Nanobody design against a DUF732 domain-containing protein from Oscillatoriales

The target, a DUF732 domain-containing protein or possibly one domain of it: MLKTSLACLSTSLVLCSLTPAYAQEFDTVLQELLTPEELQIHQQVGSQQAQQLGQNACNALAAGSSVEDFATEVAESLAQENLPQAQLQARGLYSGKVIAVGVALFCPDRFSQLQGL

The starting binder, a nanobody (VHH): QVQLQESGGGLVQPGGSLRLSCTASESLLSMIVVGWYRQISGKERELVARISRSGSITDYSDSVKGRFTITRDNTKNTVYLQMNSLKRGDTAVYYCNADHIRGSTIGDIWGQGTQVTVSS

Predicted structure:
């Protein structure tokens, strides 16, 4: 039985909130895995958006999407930006870490599906 | 390359206690979630307990709540499962599992298992 977010109780809201413990664990773990370049990206994205991306990865996997398909969609979105190669690479690595930490914490039973990410 | 080594299994009488240890060959800090699973003969492997990197999030199966406690010591690269009030139904092979993230490397790592037998 898949555990739903503890804060997702409202039918009038599109977004589900994480409990403080899950949100704090996500933020702490993610920041400790990031390079300085990726941390700068994270500060622009913000903790709330990063947490949402992690939850979206779990929802996509639960709906039957592969992590490869989800990661490809994110990569294609980044490739539409006219950015230097180094910055594009750092954004991709950042997004991958957000997805991996999110799956590990929010839907750990699906973590094995992250092979190749 | 990352390995998990379980220890502490054995034979114990009903009502007894055991402490299982899971020691990682690398720092536990790269292991976002560590858990104990068990396989009772003739059944699928099932979650027993898991603990997040900081220890602030723990999860237990209903069958072990109040009897088992998972703890994590990052300075010793070891996760423990204290098993109290053991029952014959707890007889199983117990496995350690880690969700490992280091750099861009992602791994779902299992130990070899340790036998726990509850019998009088």
């Amino acid at each position: 039985m898949l555990k739903t977010s503890l804060a997702c109780l409202s039918t009038s809201l599109v977004l589900c909130s994480l409990t403080p413990a899950y949100a704090q664990e996500f933020d702490t773990v993610l920041q400790e895995l990031l390079t300085p370049e990726e941390l700068q990206i994270h500060q622009q994205v913000g903790s709330q958006q990063a947490q949402q991306l992690g939850q979206n990865a779990c929802n996509a996997l639960a709906a039957g999407s592969s992590v490869e398909d989800f990661a490809t969609e994110v990569a294609e979105s980044l490739a539409q930006e006219n950015l230097p190669q180094a910055q594009l690479q750092a954004r991709g690595l950042y997004s991958g870490k957000v997805i991996a930490v999110g799956v590990a914490l929010f839907c750990p039973d699906r973590f094995s599906q992250l092979q190749g990410l | 390359q990352v390995q998990l080594q379980e220890s502490g299994g054995g034979l114990v009488q009903p009502g007894g206690s055991l402490r299982l240890s899971c020691t990682a060959s690398e720092s536990l800090l790269s292991m976002i979630v560590v858990g104990w699973y068990r396989q009772i003969s003739g059944k699928e492997r099932e979650l027993v307990a898991r603990i997040s990197r900081s220890g602030s999030i723990t999860d237990y199966s209903d069958s072990v709540k109040g009897r088992f406690t998972i703890t994590r010591d990052n300075t010793k690269n070891t996760v423990y499962l204290q098993m109290n009030s053991l029952k014959r139904g707890d007889t199983a092979v117990y496995y350690c599992n880690a969700d490992h993230i280091r750099g861009s490397t992602i791994g779902d790592i299992w130990g070899q298992g340790t036998q726990v037998t509850v019998s009088s």

The site was a largely helical surface of the target. The binder's CDR2 gathered around target Glu25, with hydrogen bonds from Ser52, Ser54, Ser56 and the backbone of Arg53 and Ser54. Binder Arg53 also formed a salt bridge with target Glu32, as did binder Arg50 with target Asp109. CDR1 and CDR3 covered a hydrophobic stretch that included target Val29, Leu33, Ala100, Leu105 and Phe111. Residues are numbered sequentially along each chain, not by an antibody scheme. All structures and binding effects here were computed, and none is an experimental finding.

The binder was first altered by Ile101Phe and Ile106Met, both in CDR3. Its predicted grip on the target was thereby loosened. Binder Ile101 had nestled among target Leu33, Ala100, Val101 and Phe111, whereas the phenylalanine lay against Lys97 and Ala100. The methionine kept target Ala100 but gave up Phe111, Leu114 and Leu117. The binder also shifted, and its Asp108 left target Ser112. The aromatic ring may have fitted poorly where a branched chain had sat, but either substitution could have been responsible. The starting design remained the parent, the best design so far and the basis for the next variant.

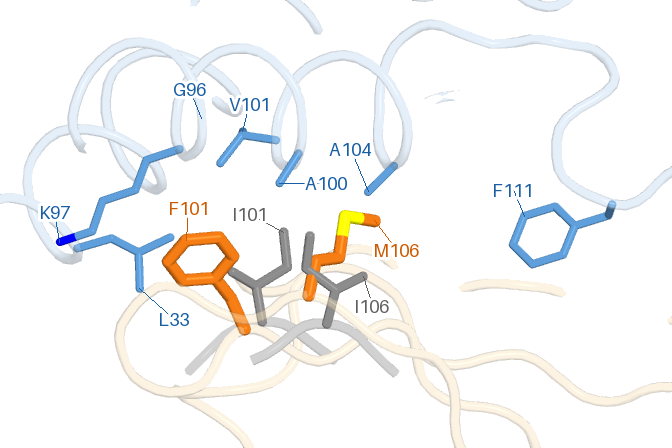
Ile101Phe and Ile106Met near target Leu33, Lys97, Ala100 and Phe111, with old side chains in gray, new ones in orange and target residues in blue. Throughout, dashed lines are the polar contacts of just the one model drawn; the text goes by what most predictions agree on, which may be fewer bonds.

Ser54Arg in CDR2, together with Ile101Phe, probably left the binder holding the target far less tightly, according to the model. No reliable bound arrangement emerged, so there were no new contacts to read. In the parent, Ser54 had hydrogen-bonded to target Glu25 through both backbone and hydroxyl. Arginine complements a glutamate in charge, but is much too long to put a donor where serine does. That may have added to a disturbance at binder position 101. Neither substitution was kept.

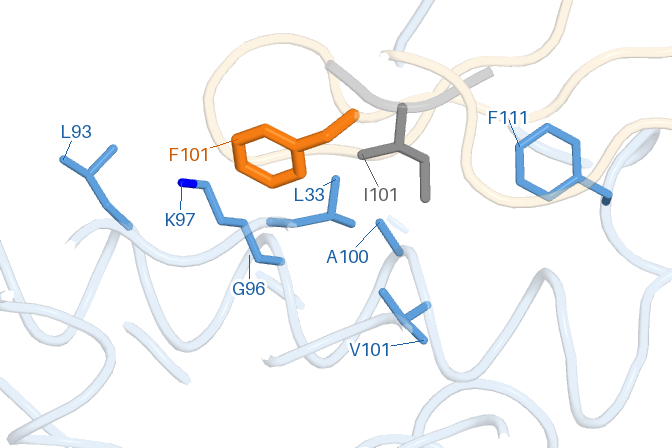
Ile101Phe with target Leu33, Lys97, Ala100, Val101 and Phe111.

As for Gly103Val and Asp108Pro in CDR3, the binder ended up with much worse predicted binding. It could not be placed on the target with any certainty. Binder Gly103 had only grazed target Lys97, and binder Asp108 had rested against target Ser112. Replacing a glycine and introducing a proline both restrict the backbone, so a change in loop shape was a plausible cause. The parent was retained.

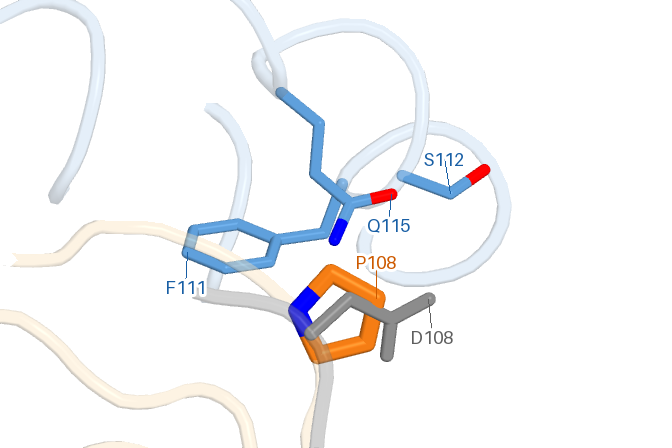
Asp108Pro with target Phe111, Ser112 and Gln115.

The substitution Ser104Asp was made in CDR3, and the modelled grip stayed about as it was. Serine and aspartate alike only brushed target Leu93 and Leu117. The position seemed to lie at the rim of the interface, where a new charge could remain in water at little cost. The substitution was not carried forward.

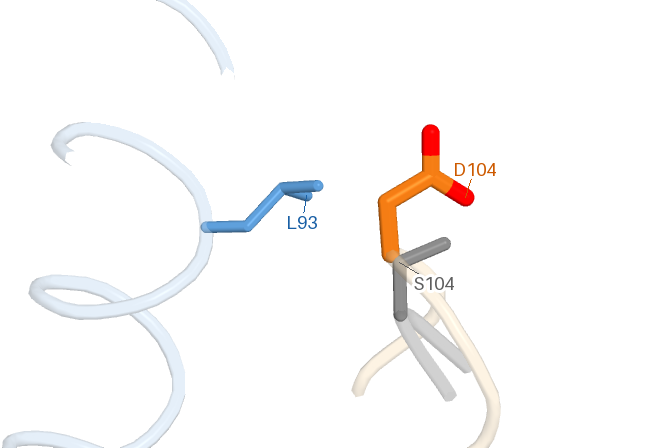
Ser104Asp beside target Leu93.

Ser52Phe in CDR2 was predicted to leave the binder attached less tightly. The serine had packed against target Glu25 and donated a hydrogen bond to it. The phenylalanine lay on target Tyr22 and Leu105 instead, and binder Ser56 lost its own bond to Glu25 as well. A carboxylate at an interface needs donors to replace the water it sheds, and the new hydrophobic contact apparently did not repay their loss. Ser52 stayed.

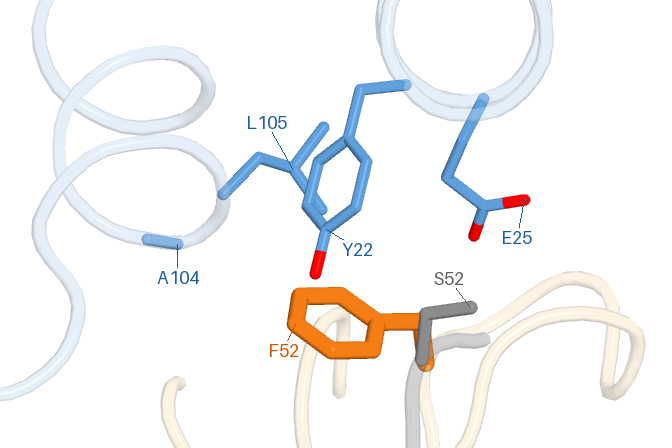
Ser52Phe with target Tyr22, Glu25, Ala104 and Leu105.

With Ile57Trp in CDR2 and His100Ile in CDR3, the binder ended up binding worse in the prediction. Binder Ile57 had packed against target Ala21, Tyr22 and Glu25, and the tryptophan exchanged Ala21 for Leu105. Meanwhile binder Ile32 lost target Leu105, and the backbone of binder Arg53 lost its hydrogen bond to target Glu25. Binder position 100 only skimmed target Phe111 with either side chain. The contacts suggested that the large indole displaced its neighbours, although it was not tested alone. The variant was dropped.

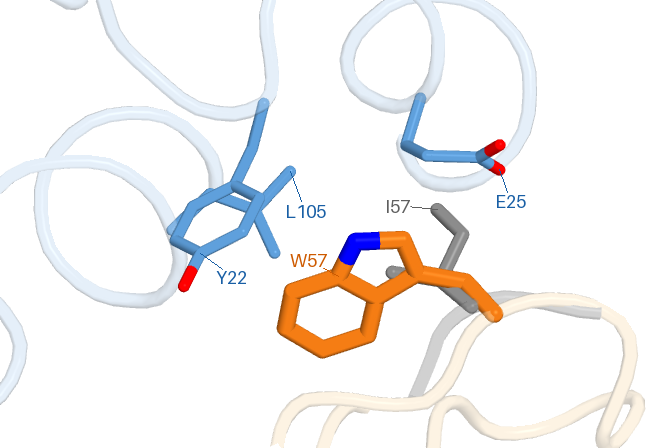
Ile57Trp with target Tyr22, Glu25 and Leu105, the old binder laid onto the new pose.

CDR2 was altered by Ser52Arg and Ser54Asn. The computed grip was thereby greatly loosened, and the model found no convincing way to seat the binder. Both serines had offered hydroxyls to target Glu25. Arginine and asparagine can donate hydrogen bonds too, so the result suggested that the short reach and spacing of the serines mattered as well as their polarity. The parent was unchanged.

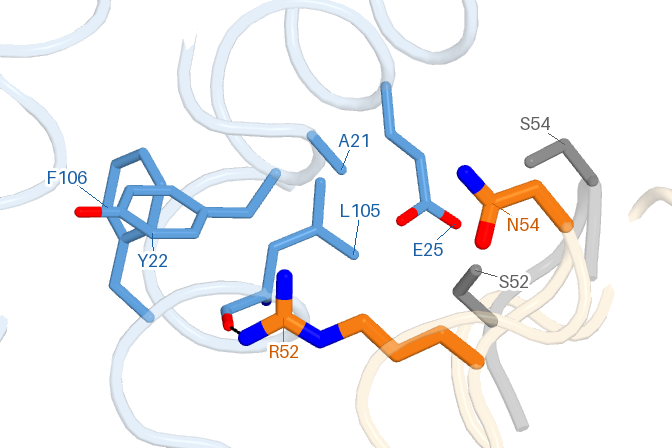
Ser52Arg and Ser54Asn with target Ala21, Tyr22, Glu25 and Leu105.

Arg50Lys in CDR2, paired with Gly103Glu in CDR3, was expected to leave the binder holding on less tightly. The lysine still lay against target Pro108, but the salt bridge to target Asp109 was gone. Lysine preserves arginine's charge without its reach or its broad guanidinium group, which may explain the broken bridge. The glutamate made no lasting contact with the target, even though the glycine had been near the positively charged target Lys97. The two effects could not be separated, and both substitutions were discarded.

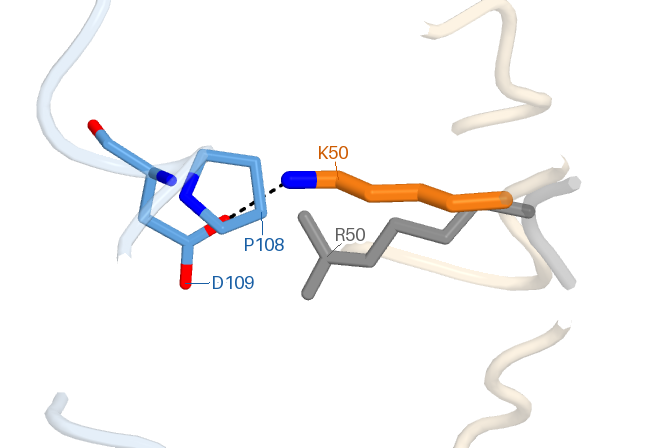
Arg50Lys with target Pro108 and Asp109.

As for Ile32Val in CDR1 and Ile106Ala in CDR3, the binder ended up with better predicted binding. The valine kept the isoleucine's contacts with target Val29, Ala104 and Leu105. Binder Ile106 had pressed on target Ala100, Phe111, Leu114 and Leu117, whereas the alanine touched that region only lightly. The contacts did not explain the gain, though smaller side chains at one or both positions may have eased crowding. This variant became the parent.

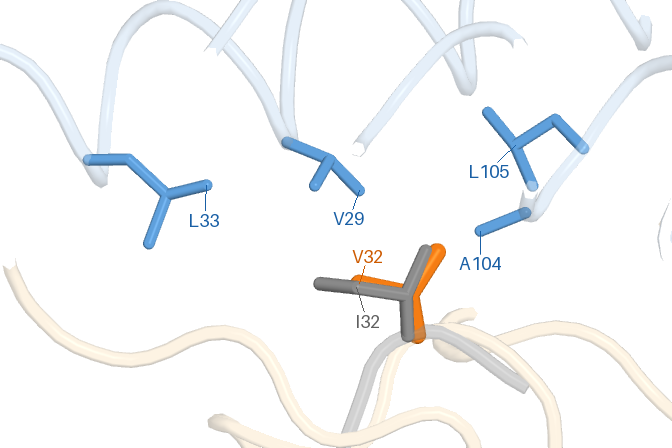
Ile32Val with target Val29, Leu33, Ala104 and Leu105.

The new parent was altered by Gly103Val alone. Its predicted hold was thereby weakened severely, and no dependable complex was obtained. The glycine had hardly touched target Lys97, so its value probably lay in allowing a backbone turn or a close approach that a branched side chain could not. This substitution could also have accounted for the earlier loss with Asp108Pro, leaving the proline's own effect unknown. Gly103 was retained.

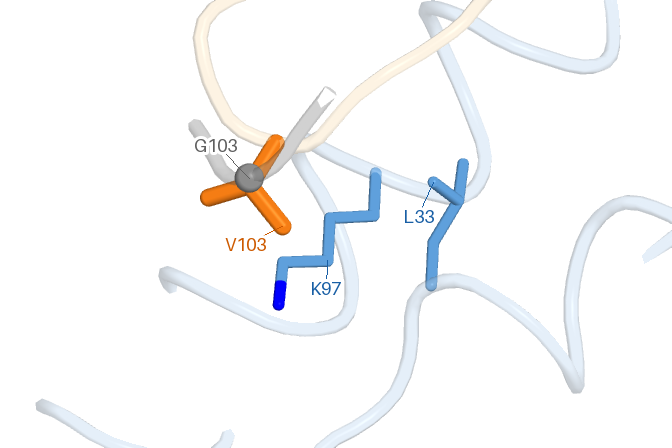
Gly103Val with target Leu33 and Lys97.

In the model, Arg50His in CDR2 and Gly103Trp in CDR3 left the nanobody binding far less tightly. Its position on the target was again uncertain. Histidine is shorter than arginine and mostly neutral, making it a poor partner for target Asp109, while tryptophan put the largest side chain where there had been none. Either could have done harm, and neither was kept.

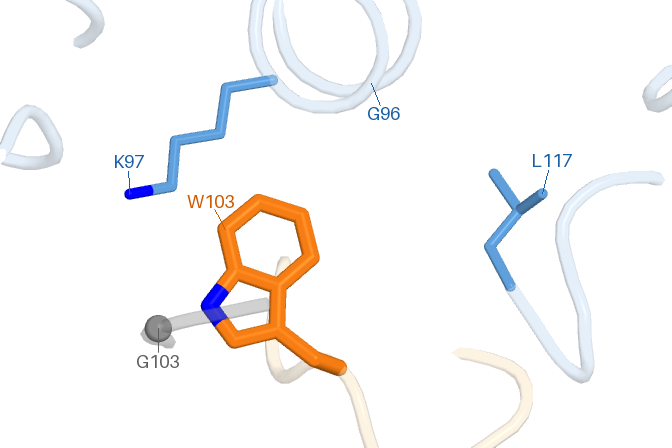
Gly103Trp with target Gly96, Lys97 and Leu117, the variant laid onto the earlier design's pose.

With Ile57Leu in CDR2 and Asp99Asn in CDR3, the binder was predicted to bind about as well as before. The leucine covered target Ala21, Tyr22 and Glu25, as the isoleucine had. The asparagine kept target Phe111 but lost the aspartate's contact with target Ala104. Elsewhere, binder Val33 reached target Leu105, and binder Tyr37 gained a hydrogen bond to target Asp109. Both substitutions roughly preserved size, which may be why they were tolerated. The parent stayed the same.

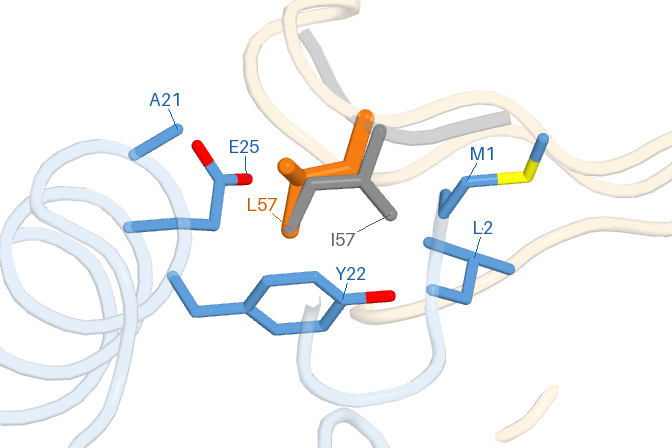
Ile57Leu with target Ala21, Tyr22 and Glu25.

The binder was altered by Ser52Arg in CDR2 and Asp108Tyr in CDR3, and its modelled grip slackened. The arginine packed against target Glu25 and Leu105 and hydrogen-bonded to target Tyr22 and the backbone of Leu105, but it lacked the serine's bond to Glu25. The tyrosine stayed against target Phe111 and Ser112 but lost the hydrogen bond that the aspartate made to target Gln115 in this parent. As with Ser52Phe, new contacts seemed a poor trade for the bond to Glu25, although here the tyrosine may have shared the cost. The variant was set aside.

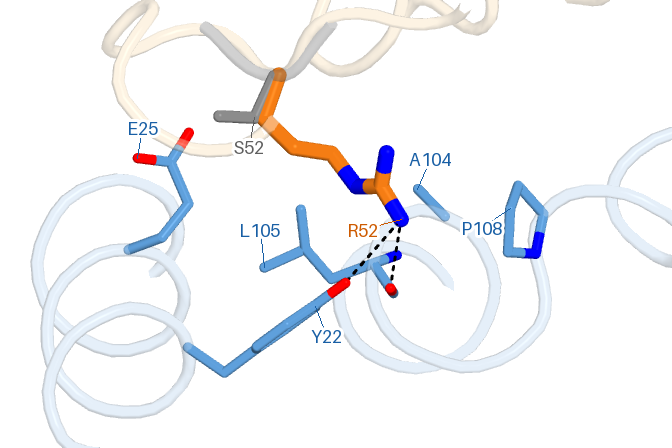
Ser52Arg with target Tyr22, Glu25, Leu105 and Pro108.

Val33Met in CDR1 was predicted to leave the binder gripping the target more tightly. The valine had rested on target Ala104, whereas the longer, flexible methionine reached target Leu105 and Pro108. Binder Tyr37 also gained a hydrogen bond to target Asp109. That bond had appeared before without a net benefit, so better hydrophobic packing was the likelier explanation. Met33 was carried forward in the new parent, alongside Val32 and Ala106.

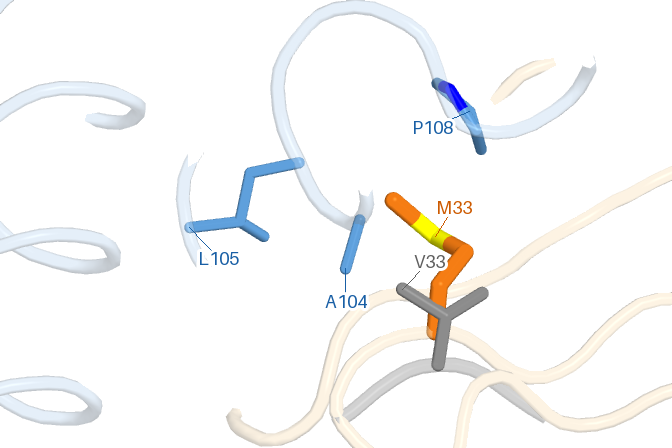
Val33Met with target Ala104, Leu105 and Pro108.

As for His100Arg and Asp108Glu in CDR3, the binder ended up binding better in the model. The arginine only grazed target Phe111, as the histidine had, and the glutamate lay against target Ser112, as the aspartate had. Binder Tyr37 lost its bond to target Asp109, and binder Asp99 lost contact with target Ala104. Long, charged side chains generally suit an exposed rim, but these contacts did not account for the improvement. Both substitutions passed into the parent.

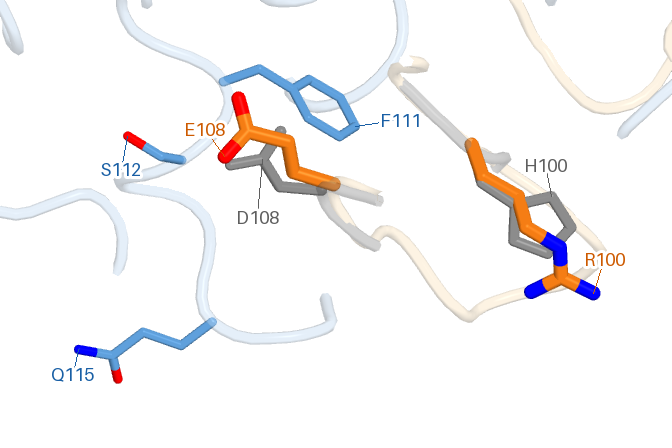
Asp108Glu and His100Arg with target Phe111, Ser112 and Gln115.

CDR3 was altered by Ile101Leu and Ala106Ile. The predicted grip was thereby loosened. The leucine met target Leu33, Ala100, Val101 and Phe111, just as the isoleucine had. Restoring binder Ile106 brought back packing against target Ala100, Phe111, Leu114 and Leu117, and binder Glu108 also gained contact with Phe111. More contact thus came with a poorer prediction. Crowding at position 106 would fit the earlier gain with alanine, but leucine's different branching could also have mattered. The parent was retained.

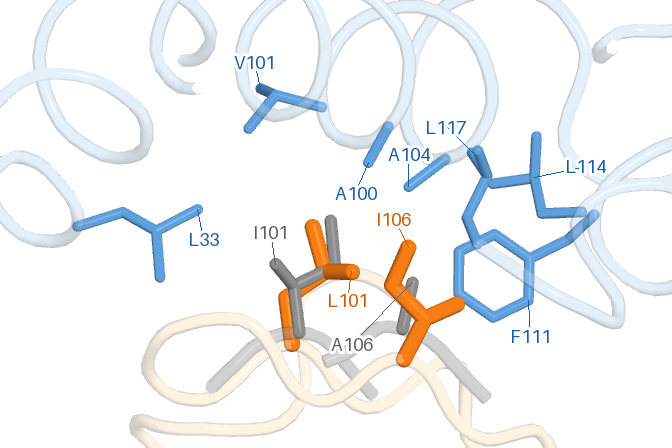
Ile101Leu and Ala106Ile with target Leu33, Ala100, Val101, Phe111, Leu114 and Leu117.

The best design overall carried Ile32Val, Val33Met, His100Arg, Ile106Ala and Asp108Glu. It was predicted to bind far better than the starting nanobody, and its interface was modelled with confidence.

Its sequence: QVQLQESGGGLVQPGGSLRLSCTASESLLSMVMVGWYRQISGKERELVARISRSGSITDYSDSVKGRFTITRDNTKNTVYLQMNSLKRGDTAVYYCNADRIRGSTAGEIWGQGTQVTVSS

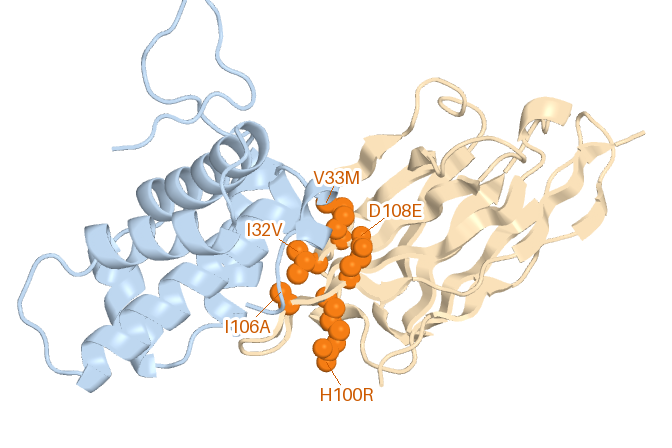
The whole final complex, with the target in pale blue, the binder in pale orange and the side chains that differ from the start as orange spheres.

For this target, the predictions favored a binder with compact hydrogen-bond donors and well-placed arginines in CDR2. That meant serines at 52, 54 and 56 around target Glu25, Arg53 against target Glu32, and Arg50 against target Asp109. On the hydrophobic surface they favored nonaromatic side chains of moderate size. Binder Val32 and Met33 lay around target Leu105, binder Ile101 sat among target Leu33, Ala100, Val101 and Phe111, and isoleucine or leucine at binder position 57 lay beside target Tyr22. In the rest of CDR3 they favored Gly103 and, on the evidence of paired substitutions only, Ala106, Arg100 and Glu108, while position 104 tolerated a negative charge. They disfavored larger side chains in place of binder Ser52 or Ser54, the tested replacements of Gly103 and Arg50, and every variant that introduced a large aromatic residue. Of these losses, only Ser52Phe and Gly103Val were seen in isolation.